The patch this binder covers is a mixed one: an exposed strand edge with an arginine just past its end, a tryptophan, and a loop leading to a shallow area of small, polar and aromatic side chains. It belongs to a glutathione peroxidase from Gammaproteobacteria, a member of a family of enzymes that reduce peroxides. The binder is a 64-residue minibinder with an extended N-terminal segment followed by helices. Every structure and every outcome here comes from computation; nothing has been measured in the lab.

Target sequence: MKISILLFMIFFSAGAVAKDCSPLLDFDVRSLDEETMVNLCEAYQGKVIMVVNTASKCAYTDQYESLEKLYEQYMDDGFVVLGFPSNDFGQQEPGNEYQIKSFCRMTYGVRFPMFAKTRVTGRSADPFYQELGRAAGAYPKWNFHKYLISRDGELVASYRSNMDPMNEKVIREIQTQIKKF

Starting design: VKVDDDDDEEEELEQKLDLVMAELAEELDLEDFSPLSRAIMAEFRRYRREGRLEEFLRKYGVDQ

A model of the two together, with the target as the first chain:
Amino acid sequence: MKISILLFMIFFSAGAVAKDCSPLLDFDVRSLDEETMVNLCEAYQGKVIMVVNTASKCAYTDQYESLEKLYEQYMDDGFVVLGFPSNDFGQQEPGNEYQIKSFCRMTYGVRFPMFAKTRVTGRSADPFYQELGRAAGAYPKWNFHKYLISRDGELVASYRSNMDPMNEKVIREIQTQIKKF
Amino acid sequence: VKVDDDDDEEEELEQKLDLVMAELAEELDLEDFSPLSRAIMAEFRRYRREGRLEEFLRKYGVDQ
């Protein structure tokens, strides 16, 4: 057996240091309308991540179109959008997860990952959203709040609901974070 | 961390307006109120630019 092969395998196993999850991403969440559990670190660490809490019956619901455009434009550069439906604001996501999934796919052609209906406000918020708010120093105040996370799993930006995902500030930050690889 | 600096008062007004639009959509039995919401949000922004925000709020029952 050649020594160079063993050394190459050791270098890939030294990626065990890269397997250390950012505390921001070491959460298990359920996929939308599925039983599948996803560890966000295992699935997405190393990517630039936009996290958004969503609703089907909100004034900002057409931001799904902008989010999908961002995902399509940057997914091959290591960018992903993670959508978390929530009924916490204005009861604007009342449907079950099948109805939410159907709406996202049929009305807006959403292809980025969507997750289980989630609480995002207060002390009852999902642990992932509690950590996002703590790390950003800014908690969601309405539907379509957005967080941007670096390839290293660090919180980079927090955007209020009225910030369109295709705003040039948002795009510039995504491009900056993509290049840091 | 970069945090967007929008005025909290403006954000609260937009949230109240969103609730009014949701009630209108329900009364009108709309499954997708995105066109209604876009039209009303555009009107809101126009009234604000024109310095007529109080008039807009009275029109939609947001300002008591």
């Amino acid at each position: 057996m050649k020594i160079s092969i063993l050394l190459f395998m050791i270098f890939f196993s030294a990626g065990a240091v890269a397997k250390d999850c950012s505390p921001l991403l070491d959460f298990d969440v359920r996929s939308l309308d599925e039983e599948t559990m996803v560890n966000l670190c295992e699935a997405y660490q190393g990517k630039v991540i936009m996290v958004v809490n969503t609703a089907s019956k909100c004034a900002y619901t057409d931001q799904y179109e902008s989010l999908e455009k961002l995902y399509e434009q940057y997914m091959d550069d290591g960018f992903v959008v993670l959508g978390f439906p929530s009924n916490d604001f204005g009861q604007q996501e009342p449907g079950n997860e099948y109805q939410i999934k159907s709406f996202c796919r049929m009305t807006y052609g959403v292809r980025f990952p969507m997750f289980a209906k989630t609480r995002v406000t207060g002390r009852s918020a999902d642990p992932f959203y509690q950590e996002l708010g703590r790390a950003a120093g800014a908690y969601p105040k309405w539907n379509f709040h957005k967080y941007l996370i670096s390839r290293d799993g660090e919180l980079v930006a927090s955007y209020r609901s009225n910030m369109d995902p295709m705003n040039e500030k948002v795009i510039r930050e995504i491009q900056t974070q993509i290049k840091k690889f | 961390v970069k945090v967007d600096d929008d005025d909290d008062e403006e954000e609260e007004l937009e949230q109240k307006l969103d609730l009014v639009m949701a009630e209108l959509a329900e009364e009108l039995d709309l499954e997708d109120f995105s066109p209604l919401s876009r039209a009303i949000m555009a009107e809101f922004r126009r009234y604000r630019r024109e310095g007529r925000l109080e008039e807009f709020l009275r029109k939609y029952g947001v300002d008591q």

In the starting model, the binder's N-terminal segment runs along the target strand Val156 to Tyr159, with backbone hydrogen bonds from binder Lys2 and Asp4. Several binder acids gather around target Arg160. Binder helix 1 crosses target Ala59, Gln92 and Trp142, while helix 2 reaches target Lys57, Cys58 and Tyr108.

Round 1 combines D18S, L24M and R45Y. On helix 1, binder Asp18 packs on target Cys58, Ala59 and Trp142 and hydrogen-bonds to the backbone of Ala59 and to Gln92 and Trp142. Binder Leu24 and Arg45 have no steady target contact. Together, the mutations are predicted to weaken binding, and the starting design stays the best design so far. The variant is not placed reliably enough to read new contacts, so nothing shows which of the three is responsible.

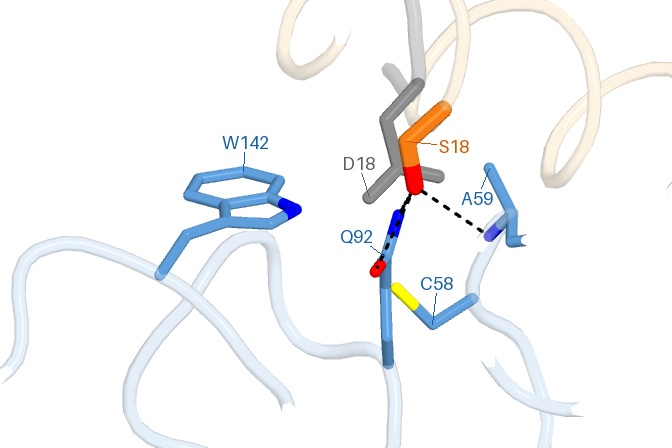
Close-up of D18S with target Cys58, Ala59, Gln92 and Trp142; the old side chain is gray, the new one orange and the target's residues blue. Only one of the repeated predictions is pictured each time, with dashes for its possible hydrogen bonds; the description keeps to bonds found in a majority of the models.

Round 2 brings in M21I, A22F, S37A and E54R. Binder Met21 packs on target Ala59, Ala22 only grazes Lys57 and Gln92, and Ser37 packs on Ala59 and hydrogen-bonds to its backbone. Glu54 touches nothing steadily. Predicted binding is improved, and all four mutations are carried forward. Phe22 now packs on target Lys57, Gln91 and Gln92, and binder Glu26 gains a salt bridge with Lys57, while the contacts of positions 21 and 37 with Ala59 fade. The larger, aromatic Phe22 probably helps by covering more surface, though the four are not separated.

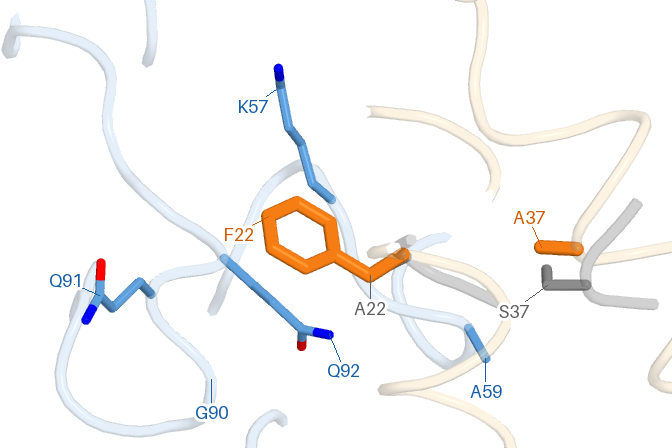
Close-up of A22F and S37A with target Lys57, Ala59, Gly90, Gln91 and Gln92.

Round 3 tests E10D, E14A, Q15R and F22Y, all on helix 1. Binder Glu14 hydrogen-bonds to and packs on target Tyr60, Gln15 packs on Trp142, and Phe22 lies on Lys57, Gln91 and Gln92; Glu10 has no steady contact. The set is predicted to weaken binding greatly, so none of it is kept. No dependable new contacts can be read. One plausible contributor is Ala14, whose short nonpolar side chain cannot make the hydrogen bond to Tyr60.

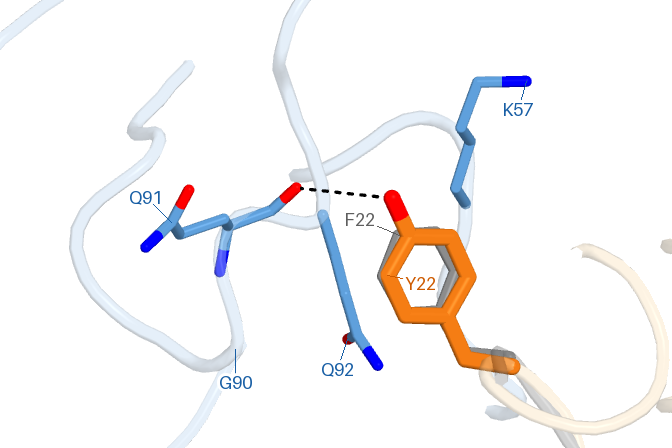
Close-up of F22Y with target Lys57, Gly90, Gln91 and Gln92.

Round 4 joins E11D, D18S and F44Y. Binder Glu11 packs on target Arg160 and forms a salt bridge with it. Asp18 packs on Cys58 and Ala59, and hydrogen-bonds to the Ala59 backbone, Gln92 and Trp142; Phe44 has no steady contact. This version is superior by the score and becomes the best design so far. Asp11 keeps the Arg160 salt bridge. Ser18 keeps the hydrogen bond to the Ala59 backbone and bonds to Gln92 through both side chain and backbone, but gives up Trp142. Nearby, binder Asp6 gains a salt bridge with Lys141 as Asp8 loses one with Arg160. The new charge pairing at Lys141 may contribute, but no single mutation can be credited.

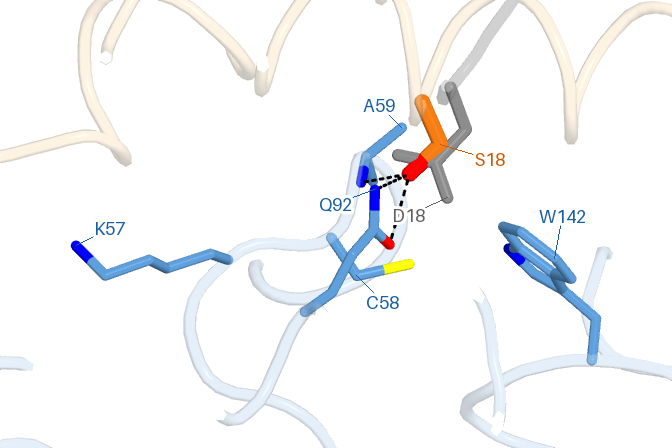
Close-up of D18S with target Lys57, Cys58, Ala59, Gln92 and Trp142.

Round 5 is a single mutation, S18Y. Binder Ser18 packs on target Ala59, hydrogen-bonds to its backbone, and bonds to Gln92. The change is predicted to diminish binding severely, and Ser18 stays. The model gives no trustworthy placement for Tyr18. Its much larger side chain probably does not fit where serine sits close against Ala59.

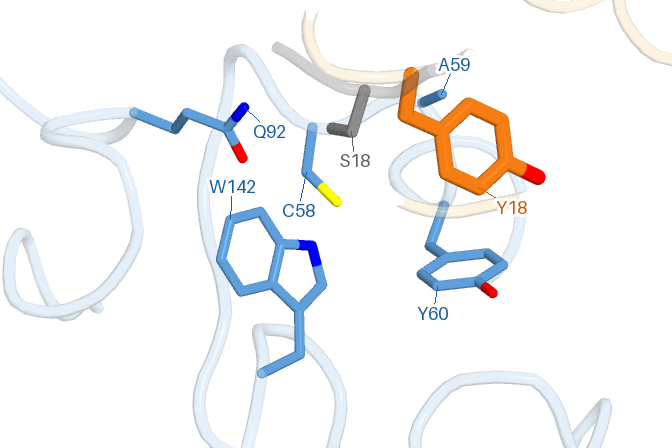
Close-up of S18Y with target Cys58, Ala59, Tyr60, Gln92 and Trp142.

Round 6 is E10V alone. Binder Glu10, on helix 1, has a salt bridge with target Arg160 and a hydrogen bond to Asn162. Predicted binding is essentially unchanged, and the mutation is not carried forward. Val10 only brushes Asn162, while binder Phe22 picks up packing on Gln91. Since valine cannot pair with arginine, the Glu10 salt bridge seems to add little of its own, perhaps because other binder acids also surround Arg160.

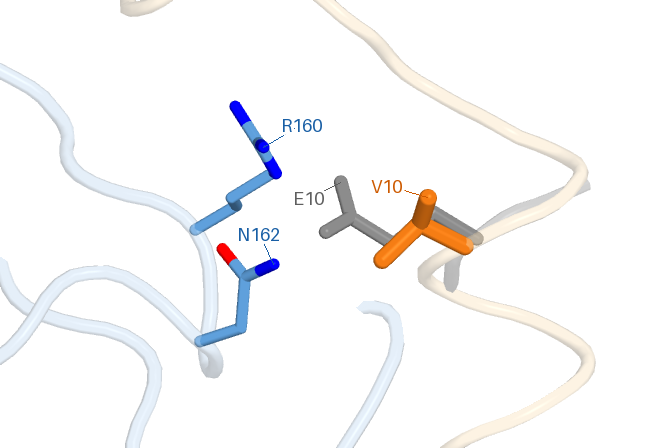
Close-up of E10V with target Arg160 and Asn162.

Round 7 pairs D4S with R38E. In the N-terminal segment, binder Asp4 shares backbone hydrogen bonding with target Ser158, packs on Tyr159, Arg160 and Met163, and uses its side chain for a salt bridge with Arg160 and a hydrogen bond to that residue's backbone. Binder Arg38, on helix 2, forms a salt bridge with target Glu65. The pair is expected to hurt binding badly and is dropped. No new contacts are reliable, but both mutations remove a favorable charge pairing, and R38E sets like charges near each other, which is a likely reason.

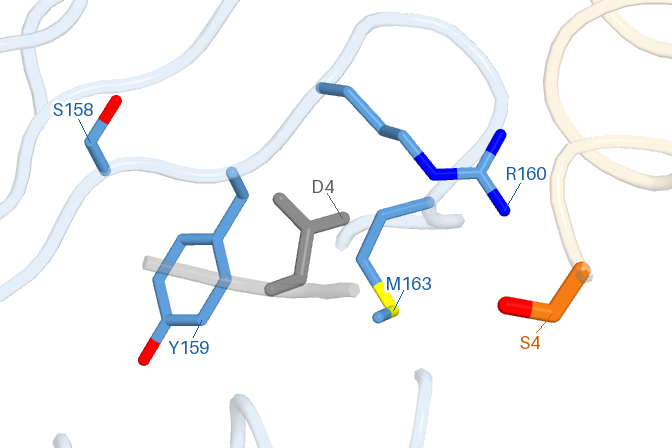
Close-up of D4S, with the variant laid onto the earlier design's pose, and target Ser158, Tyr159, Arg160 and Met163.

Round 8 puts D4S together with D7S. Asp4 has the contacts just described, and binder Asp7 lies at the edge of target Arg160. By the score the result is inferior, and the best design so far is unchanged. Ser4 keeps its backbone pairing with Ser158, its packing on Tyr159 and its hydrogen bond to the Arg160 backbone, and Ser7 gains a backbone hydrogen bond to Arg160. The salt bridge from position 4 is gone, however, as is the one between binder Asp6 and Lys141. Less negative charge near these basic residues probably costs binding.

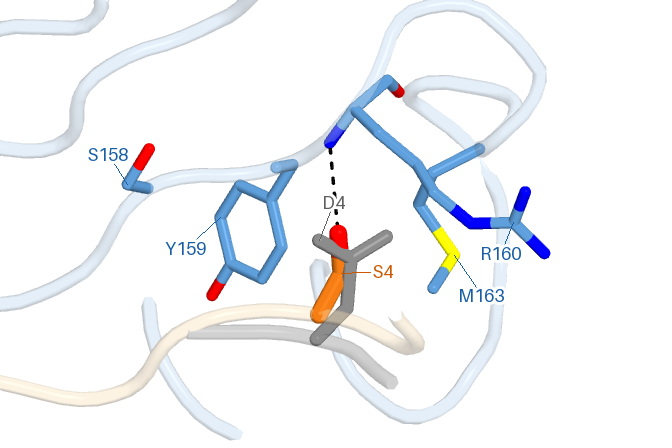
Close-up of D4S with target Ser158, Tyr159, Arg160 and Met163.

Round 9 combines E14D, I21Q and F33L. Binder Glu14 hydrogen-bonds to and packs on target Tyr60, Ile21 lightly meets Ala59, and Phe33, on helix 2, packs on Lys57 and Cys58. Binding is predicted to be much weaker, and all three are discarded. The new side chains have no reliable positions. Asp14 keeps the charge but is shorter, so it may fall short of Tyr60; the other two mutations could matter as much.

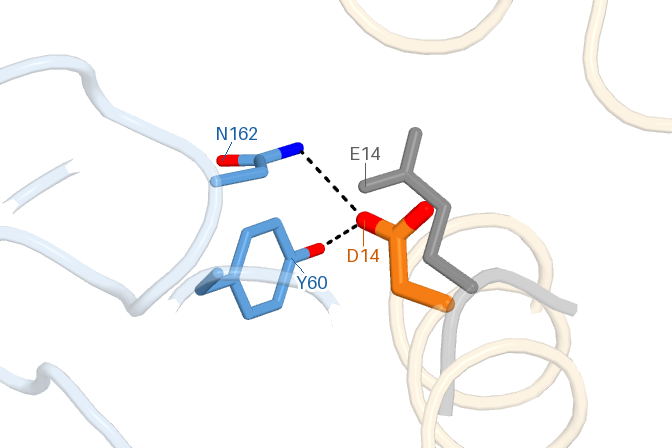
Close-up of E14D with target Tyr60 and Asn162.

Round 10 is S34P alone, on helix 2, where binder Ser34 hydrogen-bonds to target Tyr108. The mutation is predicted to strengthen binding, and Pro34 enters the best design so far. It packs on Phe103 and Tyr108, and binder Arg38 now forms a salt bridge with Asp62. A few contacts of binder Asp4 and Glu10 are lost in exchange. A nonpolar side chain probably suits these two aromatic neighbors better than a small polar one.

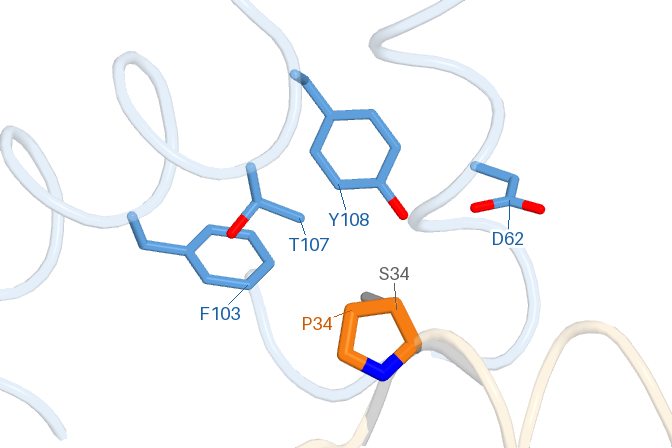
Close-up of S34P with target Asp62, Phe103, Thr107 and Tyr108.

Round 11 includes D7E, L19E and F22M. Binder Asp7 scarcely meets target Arg160, Leu19 packs on Gly90 and Trp142, and Phe22 packs on Lys57 and Gln92. A large loss of binding is predicted, so the previous residues remain. There are no confident contacts to compare. L19E puts a charge where a nonpolar side chain lies against tryptophan, a plausible source of trouble, though not an isolated one.

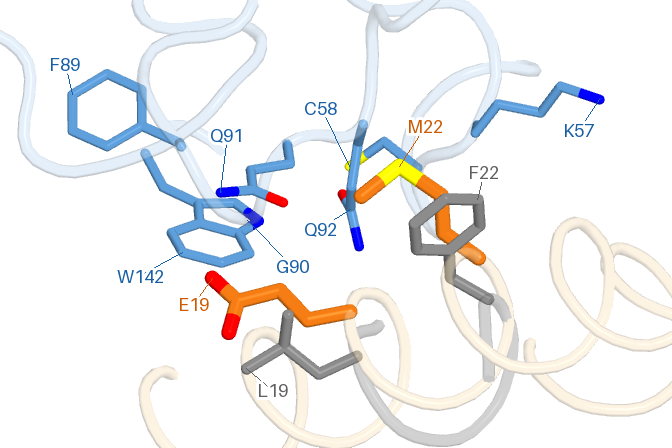
Close-up of F22M and L19E, with the variant laid onto the earlier design's pose, and target Lys57, Cys58, Phe89, Gly90, Gln91, Gln92 and Trp142.

Round 12 has D5Q and E14F. Binder Asp5 makes a backbone hydrogen bond to target Arg160; Glu14 hydrogen-bonds to and packs on Tyr60. Predicted binding is sharply reduced, and neither mutation is kept. Gln5 retains its backbone bond, and Phe14 still packs on Tyr60 but no longer hydrogen-bonds to it. Binder Glu26 even gains a salt bridge with Lys57. The lost hydrogen bond and the acids removed at both positions may explain part of the drop, but the visible contacts hardly account for its size.

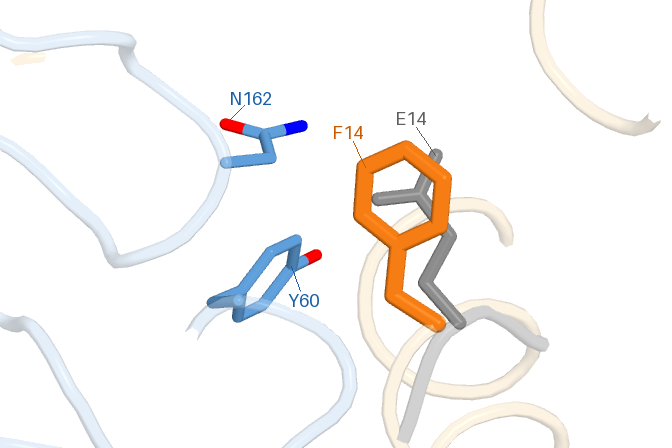
Close-up of E14F with target Tyr60 and Asn162.

Round 13 joins V3T and F33I. Binder Val3 packs on target Ala138, and Phe33 packs on Lys57 and Cys58. The combination is far inferior by the score, leaving the best design so far as it was. Neither new side chain is placed with confidence. Isoleucine is nonpolar but lacks the flat aromatic ring of Phe33, which may matter beside Lys57; the effect of V3T cannot be separated.

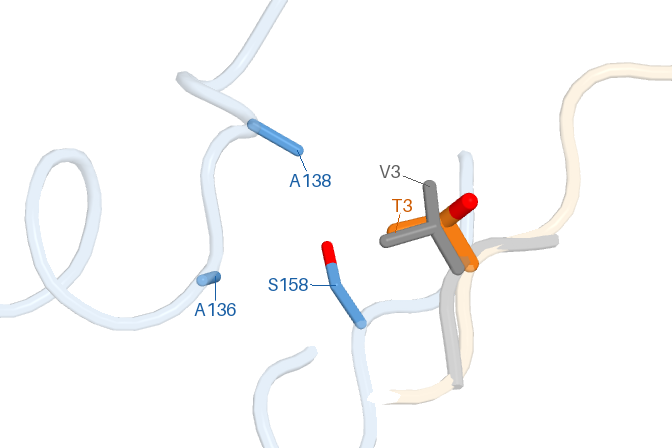
Close-up of V3T with target Ala136, Ala138 and Ser158.

Round 14 replaces two aromatics with glycine, F22G and F33G. Binder Phe22 packs on target Lys57 and Gln92, and Phe33 on Lys57 and Cys58. These changes are predicted to weaken binding by a wide margin and are not kept. The pose is too uncertain to yield contacts, but glycine has no side chain to replace the lost packing, which is the probable reason.

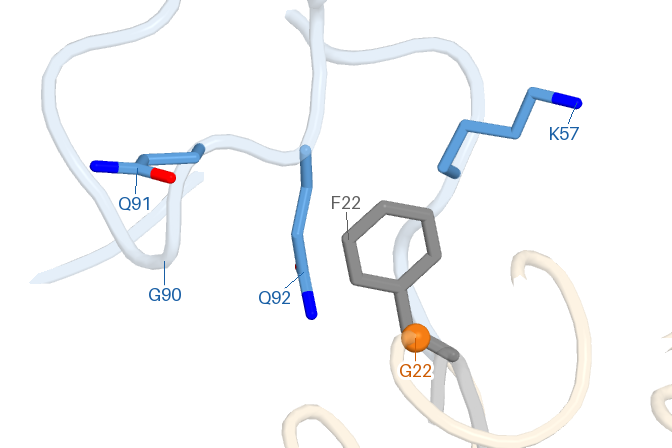
Close-up of F22G, with the variant laid onto the earlier design's pose, and target Lys57, Gly90, Gln91 and Gln92.

Round 15 tries D6N, Q15G and I21W. Binder Asp6 has a salt bridge with target Lys141, Gln15 packs on Trp142, and Ile21 lies lightly by Ala59. Predicted binding falls steeply, and the three are left out. No new contact can be trusted. Asn6 is uncharged and cannot keep the salt bridge, which may be one cause among several.

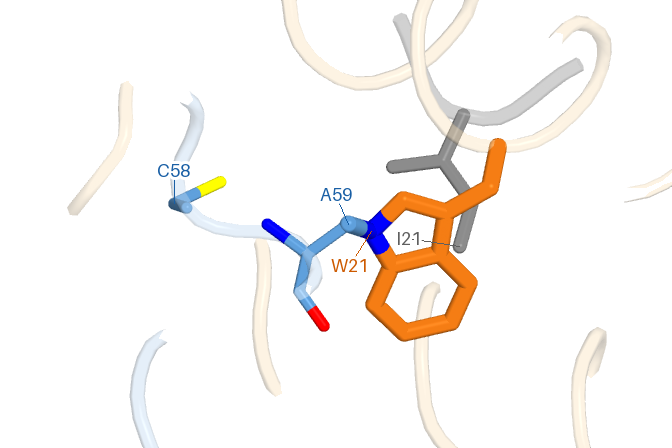
Close-up of I21W with target Cys58 and Ala59.

Round 16 makes four changes: D7G, D11P, E14I and Q15W. Binder Asp7 barely reaches target Arg160, whereas Asp11 packs on it and forms a salt bridge. Glu14 bonds to and packs on Tyr60, and Gln15 packs on Trp142. The group is expected to hurt binding strongly, and none is carried forward. The variant has no dependable pose. Pro11 removes a charge facing Arg160 and is also a poor fit within a helix, so it is a reasonable suspect, but only one of four.

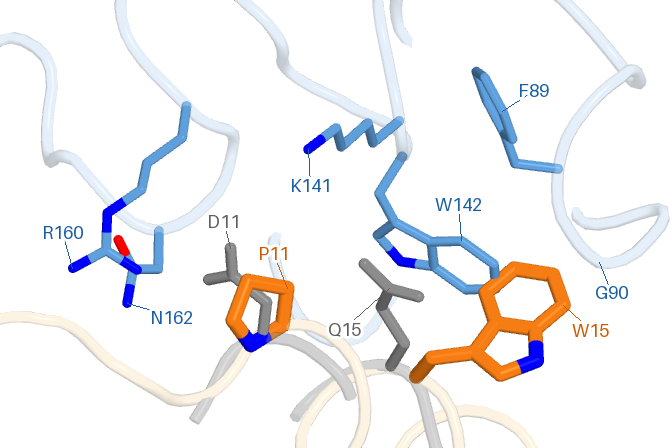
Close-up of Q15W and D11P, with the variant laid onto the earlier design's pose, and target Phe89, Gly90, Lys141, Trp142, Arg160 and Asn162.

Round 17 consists of D5S, D7E, I21K and R38Q. Binder Asp5 makes a backbone hydrogen bond to target Arg160, Asp7 is at the fringe of that residue, Ile21 is lightly against Ala59, and Arg38 has a salt bridge with Asp62. Together they are predicted to diminish binding heavily, and the best design so far stands. New contacts cannot be assigned. Gln38 is neutral and cannot keep the salt bridge with Asp62, a likely but unisolated contributor.

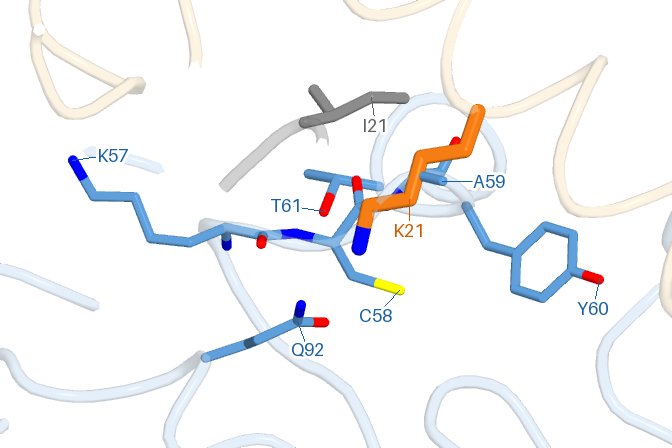
Close-up of I21K, with the variant laid onto the earlier design's pose, and target Lys57, Cys58, Ala59, Tyr60, Thr61 and Gln92.

Round 18 pairs E12D with V20K, both on helix 1. Neither binder Glu12 nor Val20 has a steady target contact. The pair is predicted to boost binding, and both mutations are adopted. Asp12 and Lys20 still touch nothing on the target; the one gain is a hydrogen bond from the side chain of binder Asp4 to the Arg160 backbone. The contacts do not really explain the improvement.

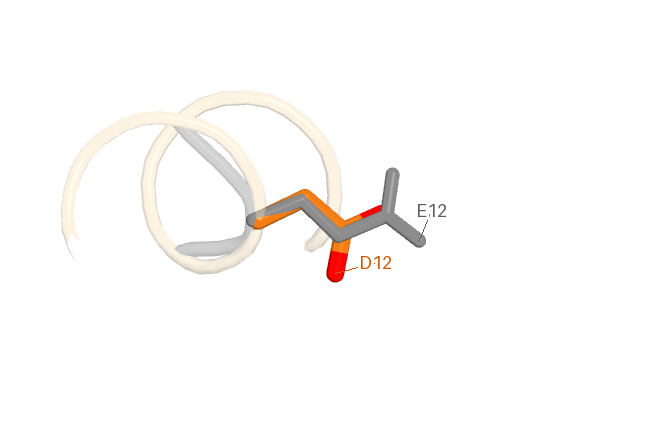
Close-up of E12D; no target residue is close enough to be drawn.

The design from round 18 is the overall best, and its predicted binding is far better than that of the starting design.

Final design: VKVDDDDDEEDDLEQKLSLKIFELAEELDLEDFPPLARAIMAEYRRYRREGRLREFLRKYGVDQ

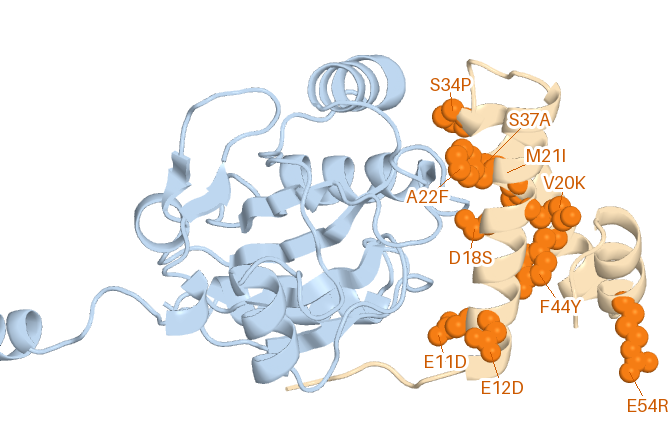
The whole final complex, with the target in pale blue, the binder in pale orange, and the side chains that differ from the start as orange spheres.

For this target, the predictions favor a binder that lays an extended segment along the strand Val156 to Tyr159 and keeps acids around Arg160 and Lys141. Binder Asp4 looks important: serine there loses in both rounds that try it, though always with a partner. Position 11 works as Glu or Asp, while proline appears only in a losing group. Position 10 is more forgiving, since valine alone changes little.

On helix 1, position 18 favors a small polar residue beside Ala59 and Gln92. Serine belongs to one losing and one winning set, but tyrosine fails by itself, the clearest warning against bulk here. Glu14 seems well matched to Tyr60, as Ala, Asp, Phe and Ile all sit in losing sets. Gln15 and Leu19, beside Trp142, are also best left alone on present evidence.

Phenylalanine is favored at positions 22 and 33, around Lys57; every replacement tried after Phe22 arrives loses, though never in isolation. On helix 2, proline at position 34 has the firmest support, improving the prediction alone against Phe103 and Tyr108. Arg38 suits the acidic Asp62 and Glu65, and neutral or acidic substitutes are best avoided. The gain from E12D and V20K is a reminder that residues away from the interface can also shift a prediction, for reasons the contacts do not show.